# Substitutions in an antibody Fv modeled against a DUF1127 protein

The starting design is an antibody Fv modeled on a DUF1127 domain-containing protein from Rhodobacterales. Every structure here is computed, so each effect on binding is a prediction rather than a measurement.

Target: MAIASNITTTNAGAFDRIQAAFRALSERVAQYKVYRATINELQELSNRELADLGISRSMIKRLAYEAAYEH

Starting design: VH: EVHLVESGGALVKPGGSLKLSCAASGFTFRVFRMSWVRQTPDKRLEWVATISPYGKKKYYPDSVKGQFTISRDNAKNTLYLQMSSLKSEDTAMYYCSIVLLYGRMYWGQGTSVTVSS VL: DVLMTQTPLSLPVSLGDQASISCKSSQSLVDSDGDTTLEWYLQKPGQSPKLLVYKVSNRFSGVPDRFSGSGSGTDFTLKISRVEAEDLGTYYCFQGSRSTSAFGGGTKLEIK

Co-folded model of the target and the binder:
């Protein structure tokens, strides 16, 4: 039901901006959760296990960032 | 201990489709990019697909773009390659590999795909 | 896509010889971090390829020091100072950027 296209269009524009802000925030939260989960999992590996993957402990943050943000 | 096991290779007629699988174990699968590489009968190596850790980015060379689809299931530690419209030049041994910051340090043993009349 | 041109296609040698393999790329392999993503692999018959060298000149764990990689930009070289029987097989250079990847055509190192 189109209850007034001008009013509906104006409300849809404001609603779209609010929805976009929530989606952007939600995406940032999801990326951070992946980042933290990846760090935690890699930090549980021994130095030997990390070396078998070609990783030093100092590289864990870089690897977790790349996984979480998928650039 | 890292293990990668490819499967699903078969003899397929031209125009056919095939889905390859790669079962991964012994490492944290979900944090690594994964790749498919094929070796043709003349021993040339060709990269065919790469997928990001959570599947948001997928990359292909122009030769297979629109023909192959890489995917992964992190809950099952499995990588996939969906191949369609297969041609004789797609005949190859297909390997999966882990894409690390410093190279492809681990490869499976491969699964053979033959496209022939 | 990046093109990788590898020469020679076949390299016959005697054991103990020095061997040199060239790899040229159609564009610079230097990434945004300043790293050059050029790798070398050896494939022995019946085996999957194995990493020898990454980032131009860094030997992977367990690779003997008779292997050395060099080069910059678009021109790269793998040298083997004294070829041993275990070094025989096919060598591939590889460009491994984050969004695209490409192999060279291969160089078969074989006994004269």
């Amino acid at each position: 039901m189109a209850i007034a296209s001008n009013i509906t269009t104006t409300n849809a524009g404001a609603f779209d901006r609010i929805q976009a802000a929530f989606r952007a925030l939600s995406e940032r939260v999801a990326q951070y959760k992946v980042y933290r989960a990846t760090i935690n999992e890699l930090q549980e590996l021994s130095n030997r296990e990390l070396a078998d993957l070609g990783i030093s402990r100092s590289m864990i943050k870089r690897l977790a960032y790349e996984a979480a943000y998928e650039h | 201990e890292v293990h990668l096991v490819e499967s699903g290779g078969a003899l397929v007629k031209p125009g056919g489709s095939l889905k390859l699988s790669c079962a991964a174990s012994g490492f944290t699968f979900r944090v690594f990019r994964m790749s498919w590489v094929r070796q043709t009968p003349d021993k040339r190596l060709e990269w065919v697909a790469t997928i990001s850790p959570y599947g948001k980015k997928k990359y292909y060379p122009d030769s297979v773009k629109g023909q192959f689809t890489i995917s992964r299931d992190n809950a099952k530690n499995t990588l996939y390659l969906q191949m369609s419209s297969l041609k004789s030049e797609d005949t190859a041994m297909y390997y999966c590999s882990i894409v690390l910051l410093y190279g492809r340090m681990y490869w499976g043993q491969g699964t053979s795909v033959t496209v022939s009349s | 896509d990046v093109l990788m041109t590898q020469t020679p296609l076949s390299l016959p040698v005697s054991l103990g010889d020095q061997a040199s393999i060239s790899c040229k790329s159609s564009q610079s392999l230097v990434d945004s971090d300043g790293d050059t993503t050029l790798e070398w692999y050896l494939q022995k018959p019946g085996q999957s390829p194995k990493l020898l060298v990454y980032k131009v000149s860094n030997r992977f764990s367990g690779v003997p020091d008779r292997f050395s990689g060099s080069g910059s930009g678009t021109d790269f070289t793998l040298k083997i100072s004294r070829v041993e029987a275990e070094d025989l097989g096919t060598y591939y250079c590889f460009q491994g950027s984050r969004s695209t990847s490409a192999f060279g055509g291969g160089t078969k190192l074989e006994i004269k």

Binder residues carry H: (heavy chain) or L: (light chain), target residues have no prefix, and numbering runs sequentially along each chain.

The heavy chain makes most of the starting contacts. In CDR-H1, H:Arg30 forms a salt bridge with Glu41, while H:Phe27 and H:Phe32 lie against Leu53. CDR-H2 gathers around Glu70, near the target's C terminus, and CDR-H3 meets Met59 and Asp52. The light chain adds salt bridges to Arg62 and Glu66. Each mutant is built on, and compared with, the best design so far, called the working design.

Mutant 1. H:p.Phe27Tyr, in CDR-H1, leaves predicted affinity about the same. Both rings rest on Leu53, and the added hydroxyl finds no partner. Elsewhere, H:Leu100 reaches Leu53 and H:Tyr102 hydrogen-bonds to Arg62, without a net benefit. The substitution is not kept.

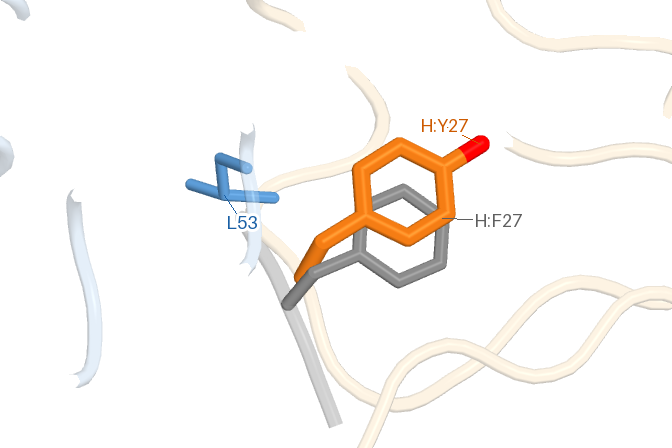
H:p.Phe27Tyr beside Leu53, with the old side chain gray, the new one orange and target residues blue. Each close-up shows one of several predicted models, with close polar atoms joined by dashes; only those that persist from model to model count as bonds in the text.

Mutant 2. L:p.Asp33Glu, in CDR-L1, is neutral in the calculation. The longer side chain keeps its charge but loses the salt bridge to Arg62, which H:Tyr102 now contacts instead. The bridge may be worth little, or the new contacts may make up for it. L:Asp33 stays.

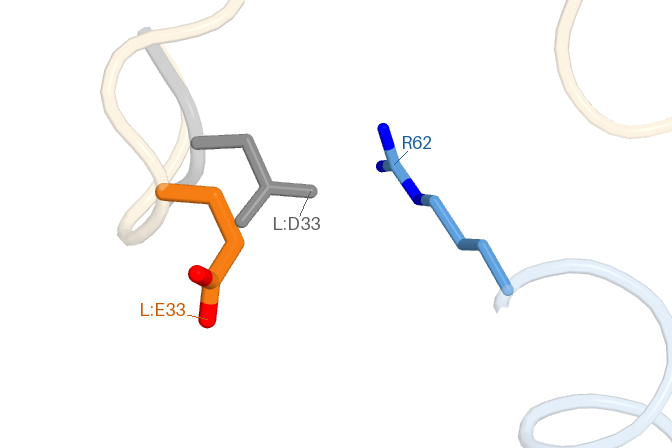
L:p.Asp33Glu near Arg62.

Mutant 3. H:p.Tyr102Leu, in CDR-H3, scores level with the working design. Tyrosine lies against Met59, whereas leucine settles on Gly54 in a target loop, and the L:Asp33 salt bridge disappears. An aromatic ring seems unnecessary here, but leucine offers no advantage and is dropped.

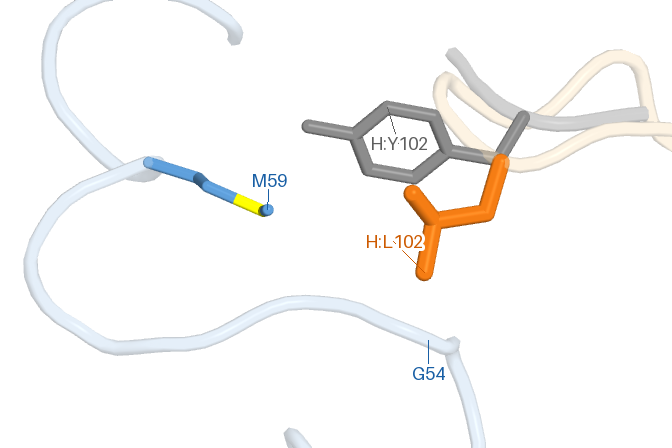
H:p.Tyr102Leu with Gly54 and Met59.

Mutant 4. With H:p.Pro53Leu, in CDR-H2, predicted affinity falls. Proline sits against Ala67 and Glu70, but the mutant cannot be placed reliably on the target, so there are no new contacts to interpret. One possibility is that leucine reaches too far for this spot. Proline is retained.

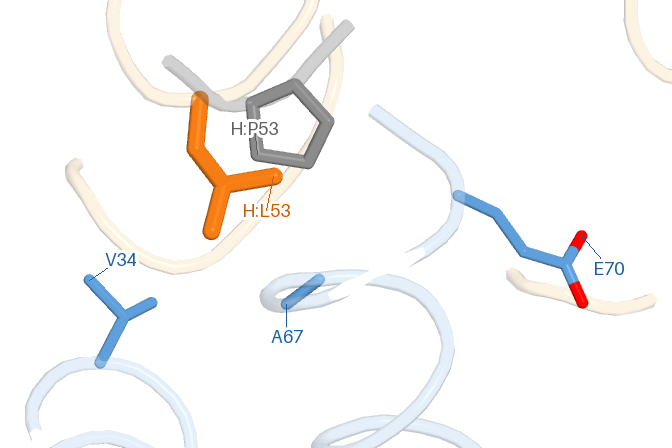
H:p.Pro53Leu with Val34, Ala67 and Glu70.

Mutant 5. H:p.Tyr106Asp, in CDR-H3, makes little difference to predicted binding. Tyrosine rests on Asp52 and hydrogen-bonds to its backbone, while the short, acidic replacement has no lasting contact with the target. Those tyrosine contacts therefore appear dispensable. The working design is unchanged.

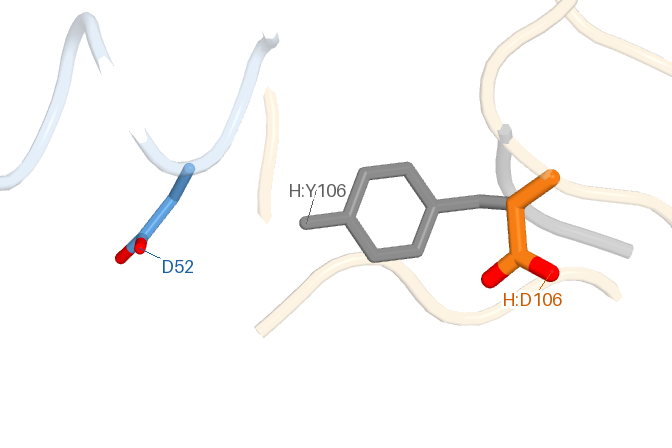
H:p.Tyr106Asp near Asp52.

Mutant 6. H:p.Phe27Ser is computed to be about neutral. Removing the ring leaves only a glancing contact with Leu53, and H:Tyr54 replaces H:Arg30 as a hydrogen-bond partner of Thr38. Together with mutant 1, this suggests that H:Phe27 contributes little. Serine is not adopted.

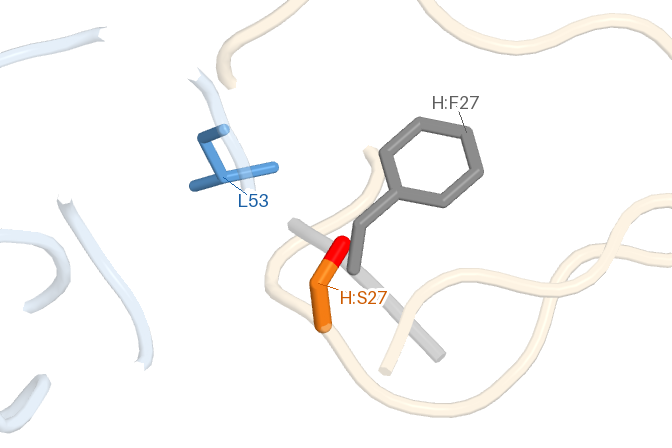
H:p.Phe27Ser beside Leu53.

Mutant 7. H:p.Phe32Ile in CDR-H1, together with L:p.Arg98Lys in CDR-L3, is disfavored by the calculation. Originally the phenylalanine covers Leu53 and Leu63, and the arginine pairs with Glu66 while lying near the like-charged Arg62. The mutant has no trustworthy modeled position. Lost hydrophobic packing is a plausible cause, but the two effects cannot be separated, and both substitutions are discarded.

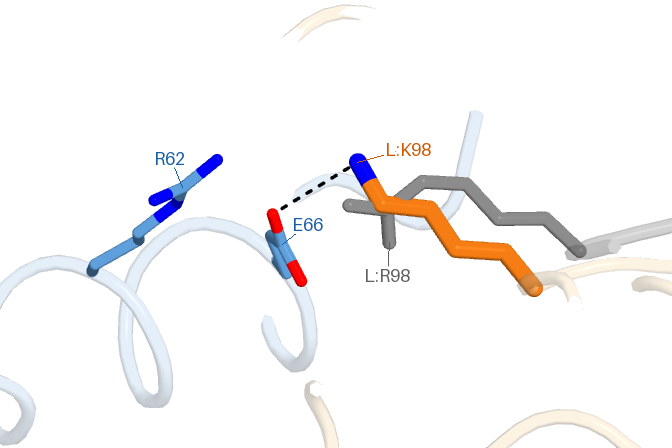
L:p.Arg98Lys with Arg62 and Glu66.

Mutant 8. H:p.Tyr54Arg in CDR-H2, together with H:p.Tyr102Asn, is favored by the calculation. The binder shifts on the target. H:Tyr54 touches Val34, whereas H:Arg54 lies along Ala67, Ala68 and Glu70, keeping the backbone hydrogen bond to Glu70. A positive side chain plausibly suits this acidic helix end. Meanwhile, H:Asn102 trades Met59 for Gly54, and H:Leu100 gains Leu53. Neither substitution can be credited alone, and both enter the working design.

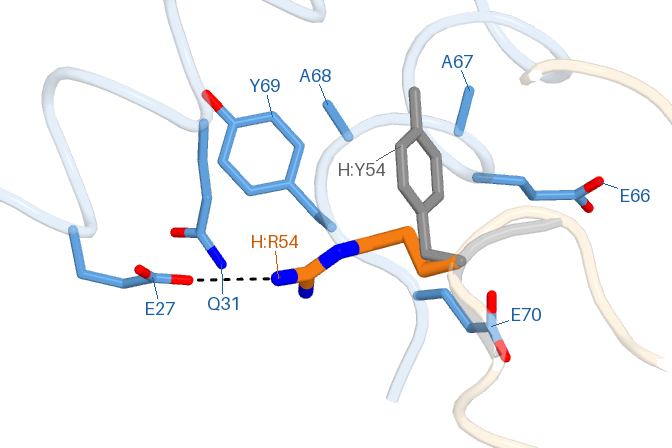
H:p.Tyr54Arg, with the old binder laid onto the new pose, near Glu27, Gln31 and the stretch from Glu66 to Glu70.

Mutant 9. With H:p.Pro53Val, predicted affinity rises sharply. In the shifted pose, proline only grazes Ala67 and Glu70. Valine fits against Glu66 and Glu70 and makes a backbone hydrogen bond to Glu70, while H:Lys56 loses its own and gains contact with His71. Unlike proline, valine has a backbone NH to donate, which may help. Leucine has one too, so valine's compact shape or the different background probably explains the contrast with mutant 4. Valine is carried forward.

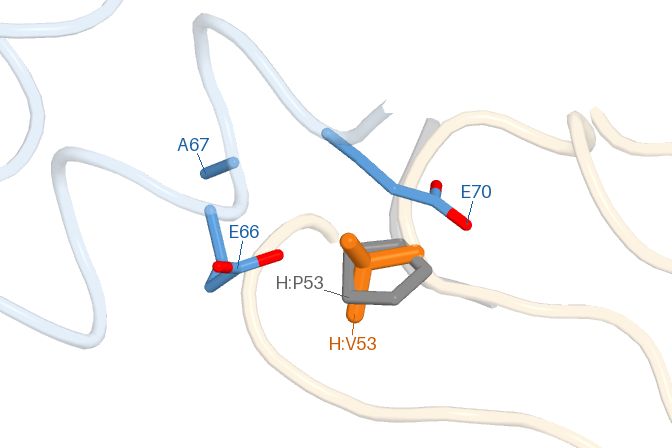
H:p.Pro53Val with Glu66, Ala67 and Glu70.

Mutant 10. H:p.Leu101Tyr, in CDR-H3, is expected to give a stronger binder. Leucine reaches Met59 and Leu63. Tyrosine keeps both, extends to Gly54 and Ile55, and forms a backbone-to-backbone hydrogen bond with Leu53. The broad ring probably covers this hydrophobic patch more fully while setting the two main chains together. It joins the working design.

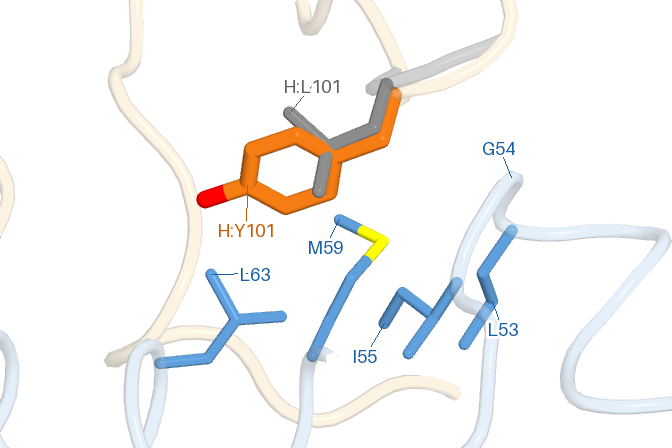
H:p.Leu101Tyr with Leu53, Gly54, Ile55, Met59 and Leu63.

Mutant 11. H:p.Arg54Lys scores about even with the working design. Arginine now runs along Ala67 to Glu70 and hydrogen-bonds to the backbone of Ala68 and Glu70. Lysine preserves most of this, giving up Tyr69 and one bond to Glu70. Either long, positive side chain seems able to serve, perhaps because exposed carbonyls at a helix end welcome such donors. Arginine stays.

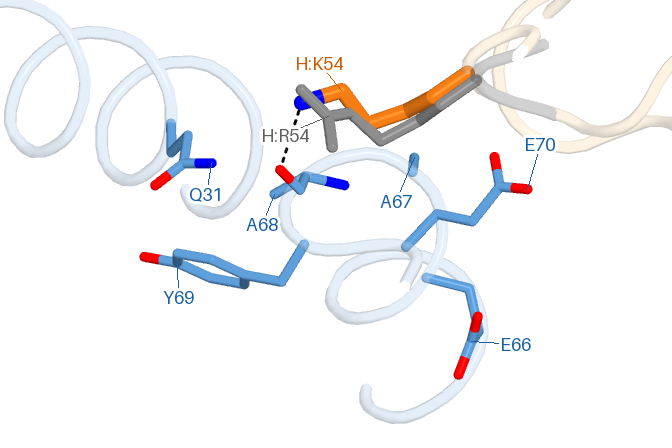
H:p.Arg54Lys with Gln31 and the stretch from Glu66 to Glu70.

Mutant 12. H:p.Arg54Gln, combined with H:p.Arg104Leu in CDR-H3, is computed to be strongly unfavorable. Glutamine still hydrogen-bonds to the helix-end backbone but no longer lies against Ala68 or Tyr69. H:Arg104 only brushes Asp52, and leucine has no persistent contact. H:Leu100 also leaves Leu53, and H:Tyr101 loses its backbone bond. Removing two positive charges near acidic residues may be costly, though the share of each is unknown. Neither substitution is kept.

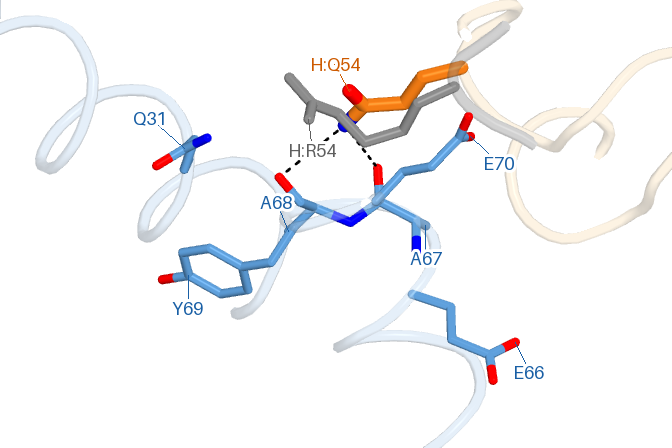
H:p.Arg54Gln with Gln31 and the stretch from Glu66 to Glu70.

Mutant 13. H:p.Ser52Gln in CDR-H2, combined with H:p.Asn102Lys, scores far below the working design. Serine hydrogen-bonds to Glu70, which the longer glutamine hardly reaches. Asparagine by now bonds to the backbone of Ala51 and Asp52, whereas lysine loses these bonds and brings its charge near Arg62. The binder shifts, and H:Arg30 lets go of Thr38. Lost hydrogen bonds and repulsion could both contribute, and the pair is set aside.

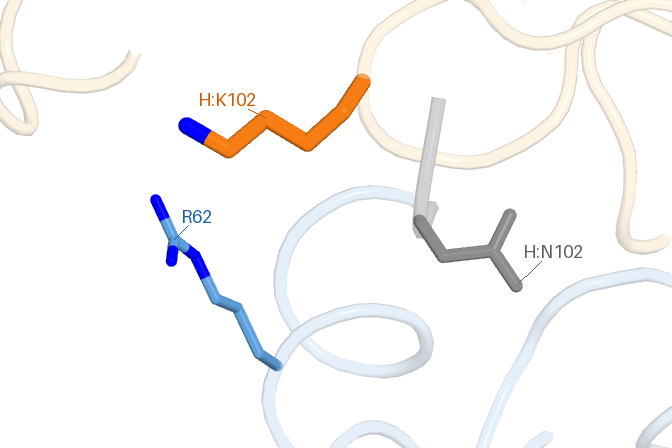
H:p.Asn102Lys near Arg62, with the old binder laid onto the new pose.

Mutant 14. With H:p.Phe32Leu, predicted affinity falls steeply. The ring rests on Leu53, but leucine makes no sustained target contact, and H:Asn102 loses its bond to the Asp52 backbone. This single substitution suggests that being hydrophobic is not enough here: the ring's reach or flat shape seems to matter. That also fits the isoleucine in mutant 7. Phenylalanine remains.

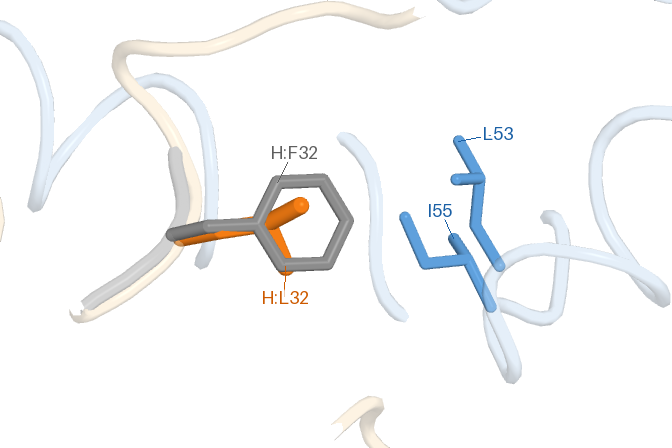
H:p.Phe32Leu with Leu53 and Ile55.

Mutant 15. H:p.Phe27Asn with H:p.Arg54Gly is expected to give a weaker binder. Asparagine exchanges a faint contact with Leu53 for one with Leu45. Glycine keeps only the backbone bond to Glu70, and neighboring H:Val53 comes away from Glu66 and Glu70. Since H:Phe27 tolerates earlier changes, losing the arginine is the likelier cause, although this mutant does not isolate it. Both are dropped.

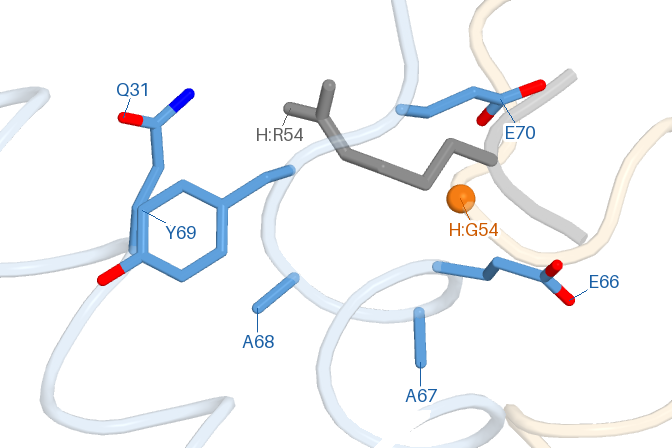
H:p.Arg54Gly with Gln31 and the stretch from Glu66 to Glu70.

Mutant 16. H:p.Gly55Arg, in CDR-H2, scores below the working design. Glycine just skims Glu70, and arginine finds no stable partner despite the acidic surroundings. Its neighbors lose contacts: H:Val53 with Glu70, H:Arg54 one bond to the Glu70 backbone, and H:Lys56 with His71. Glycine may permit a turn geometry that positions all three, and it is retained.

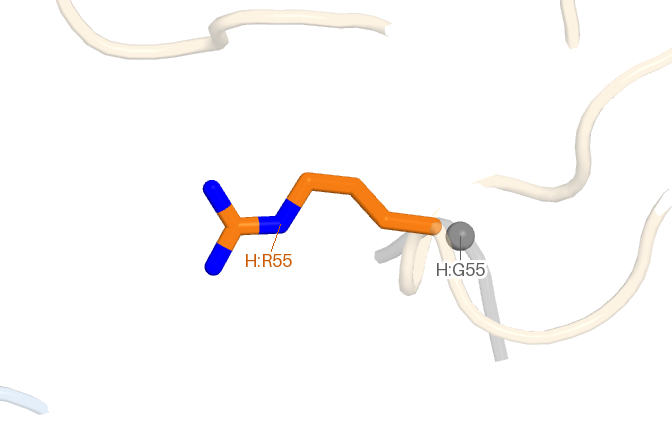
H:p.Gly55Arg, with no target residue close enough to be drawn.

Mutant 17. H:p.Tyr101Phe leaves predicted affinity essentially unchanged. Phenylalanine reproduces the contacts with Gly54, Ile55, Met59 and Leu63, along with the backbone bond to Leu53. The benefit in mutant 10 thus appears to come from the ring, with the hydroxyl adding little. Tyrosine stays.

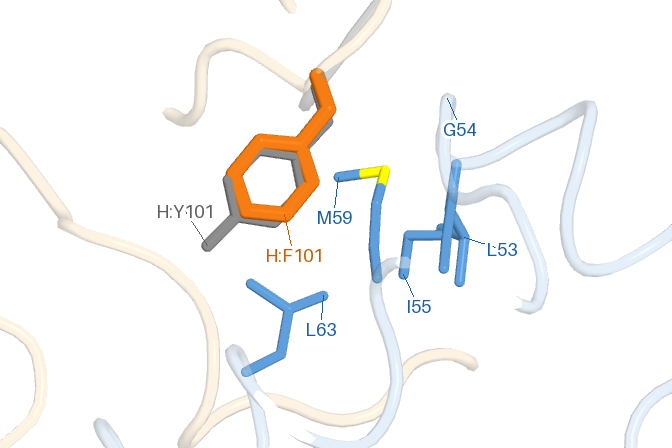
H:p.Tyr101Phe with Leu53, Gly54, Ile55, Met59 and Leu63.

Mutant 18. H:p.Leu100Ile, in CDR-H3, is computed to be unfavorable. Leucine sits firmly on Leu53, whereas its isomer makes only slight contact with Leu53 and Gly54. H:Phe32 gains Ile55, but H:Tyr101 loses its backbone bond and H:Thr28 its packing on Glu41 and Leu42. Branching closer to the backbone may unsettle the loop's fit. Leucine is kept.

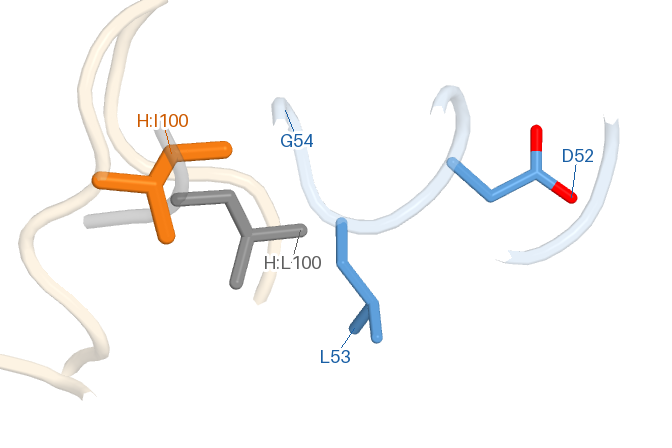
H:p.Leu100Ile with Asp52, Leu53 and Gly54.

The best design overall is mutant 10, which is predicted to bind far more strongly than the start and has a confidently modeled interface. It carries H:p.Pro53Val, H:p.Tyr54Arg, H:p.Leu101Tyr and H:p.Tyr102Asn, with the light chain unchanged.

Final design: VH: EVHLVESGGALVKPGGSLKLSCAASGFTFRVFRMSWVRQTPDKRLEWVATISVRGKKKYYPDSVKGQFTISRDNAKNTLYLQMSSLKSEDTAMYYCSIVLYNGRMYWGQGTSVTVSS VL: DVLMTQTPLSLPVSLGDQASISCKSSQSLVDSDGDTTLEWYLQKPGQSPKLLVYKVSNRFSGVPDRFSGSGSGTDFTLKISRVEAEDLGTYYCFQGSRSTSAFGGGTKLEIK

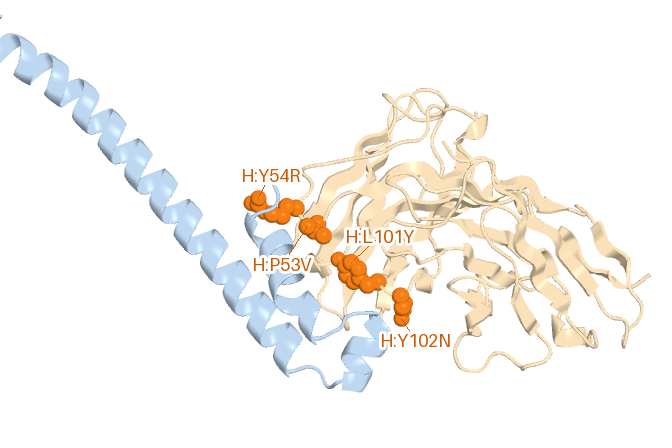
The whole final complex, with the target pale blue, the binder pale orange and side chains that differ from the start as orange spheres.

The predictions favor a binder whose heavy chain holds three parts of this target. On the hydrophobic patch of Leu53, Ile55, Met59 and Leu63, they favor H:Phe32, H:Leu100 and an aromatic ring at H:101, either tyrosine or phenylalanine. Beside these, H:Asn102 bonds to the target backbone, though its own contribution is not isolated. Around Glu66 to His71, they favor a compact valine at H:53, a long, positive arginine or lysine at H:54, and glycine at H:55, with H:Ser52 bonding to Glu70. On the helix bearing Thr38 and Glu41, H:Thr28 and H:Arg30 supply polar contacts that no substitution tests directly.

The predictions disfavor replacing the ring at H:32 with an aliphatic side chain, isoleucine at H:100, arginine at H:55 and, in the starting background, leucine at H:53. Evidence from paired substitutions also counsels against removing the charge at H:54 or H:104, lengthening H:Ser52, or placing lysine at H:102 near Arg62. The single changes tried at H:27, H:106 and L:33 have little computed effect, so the predicted gains lie mainly in a close fit to the hydrophobic patch and the acidic helix end.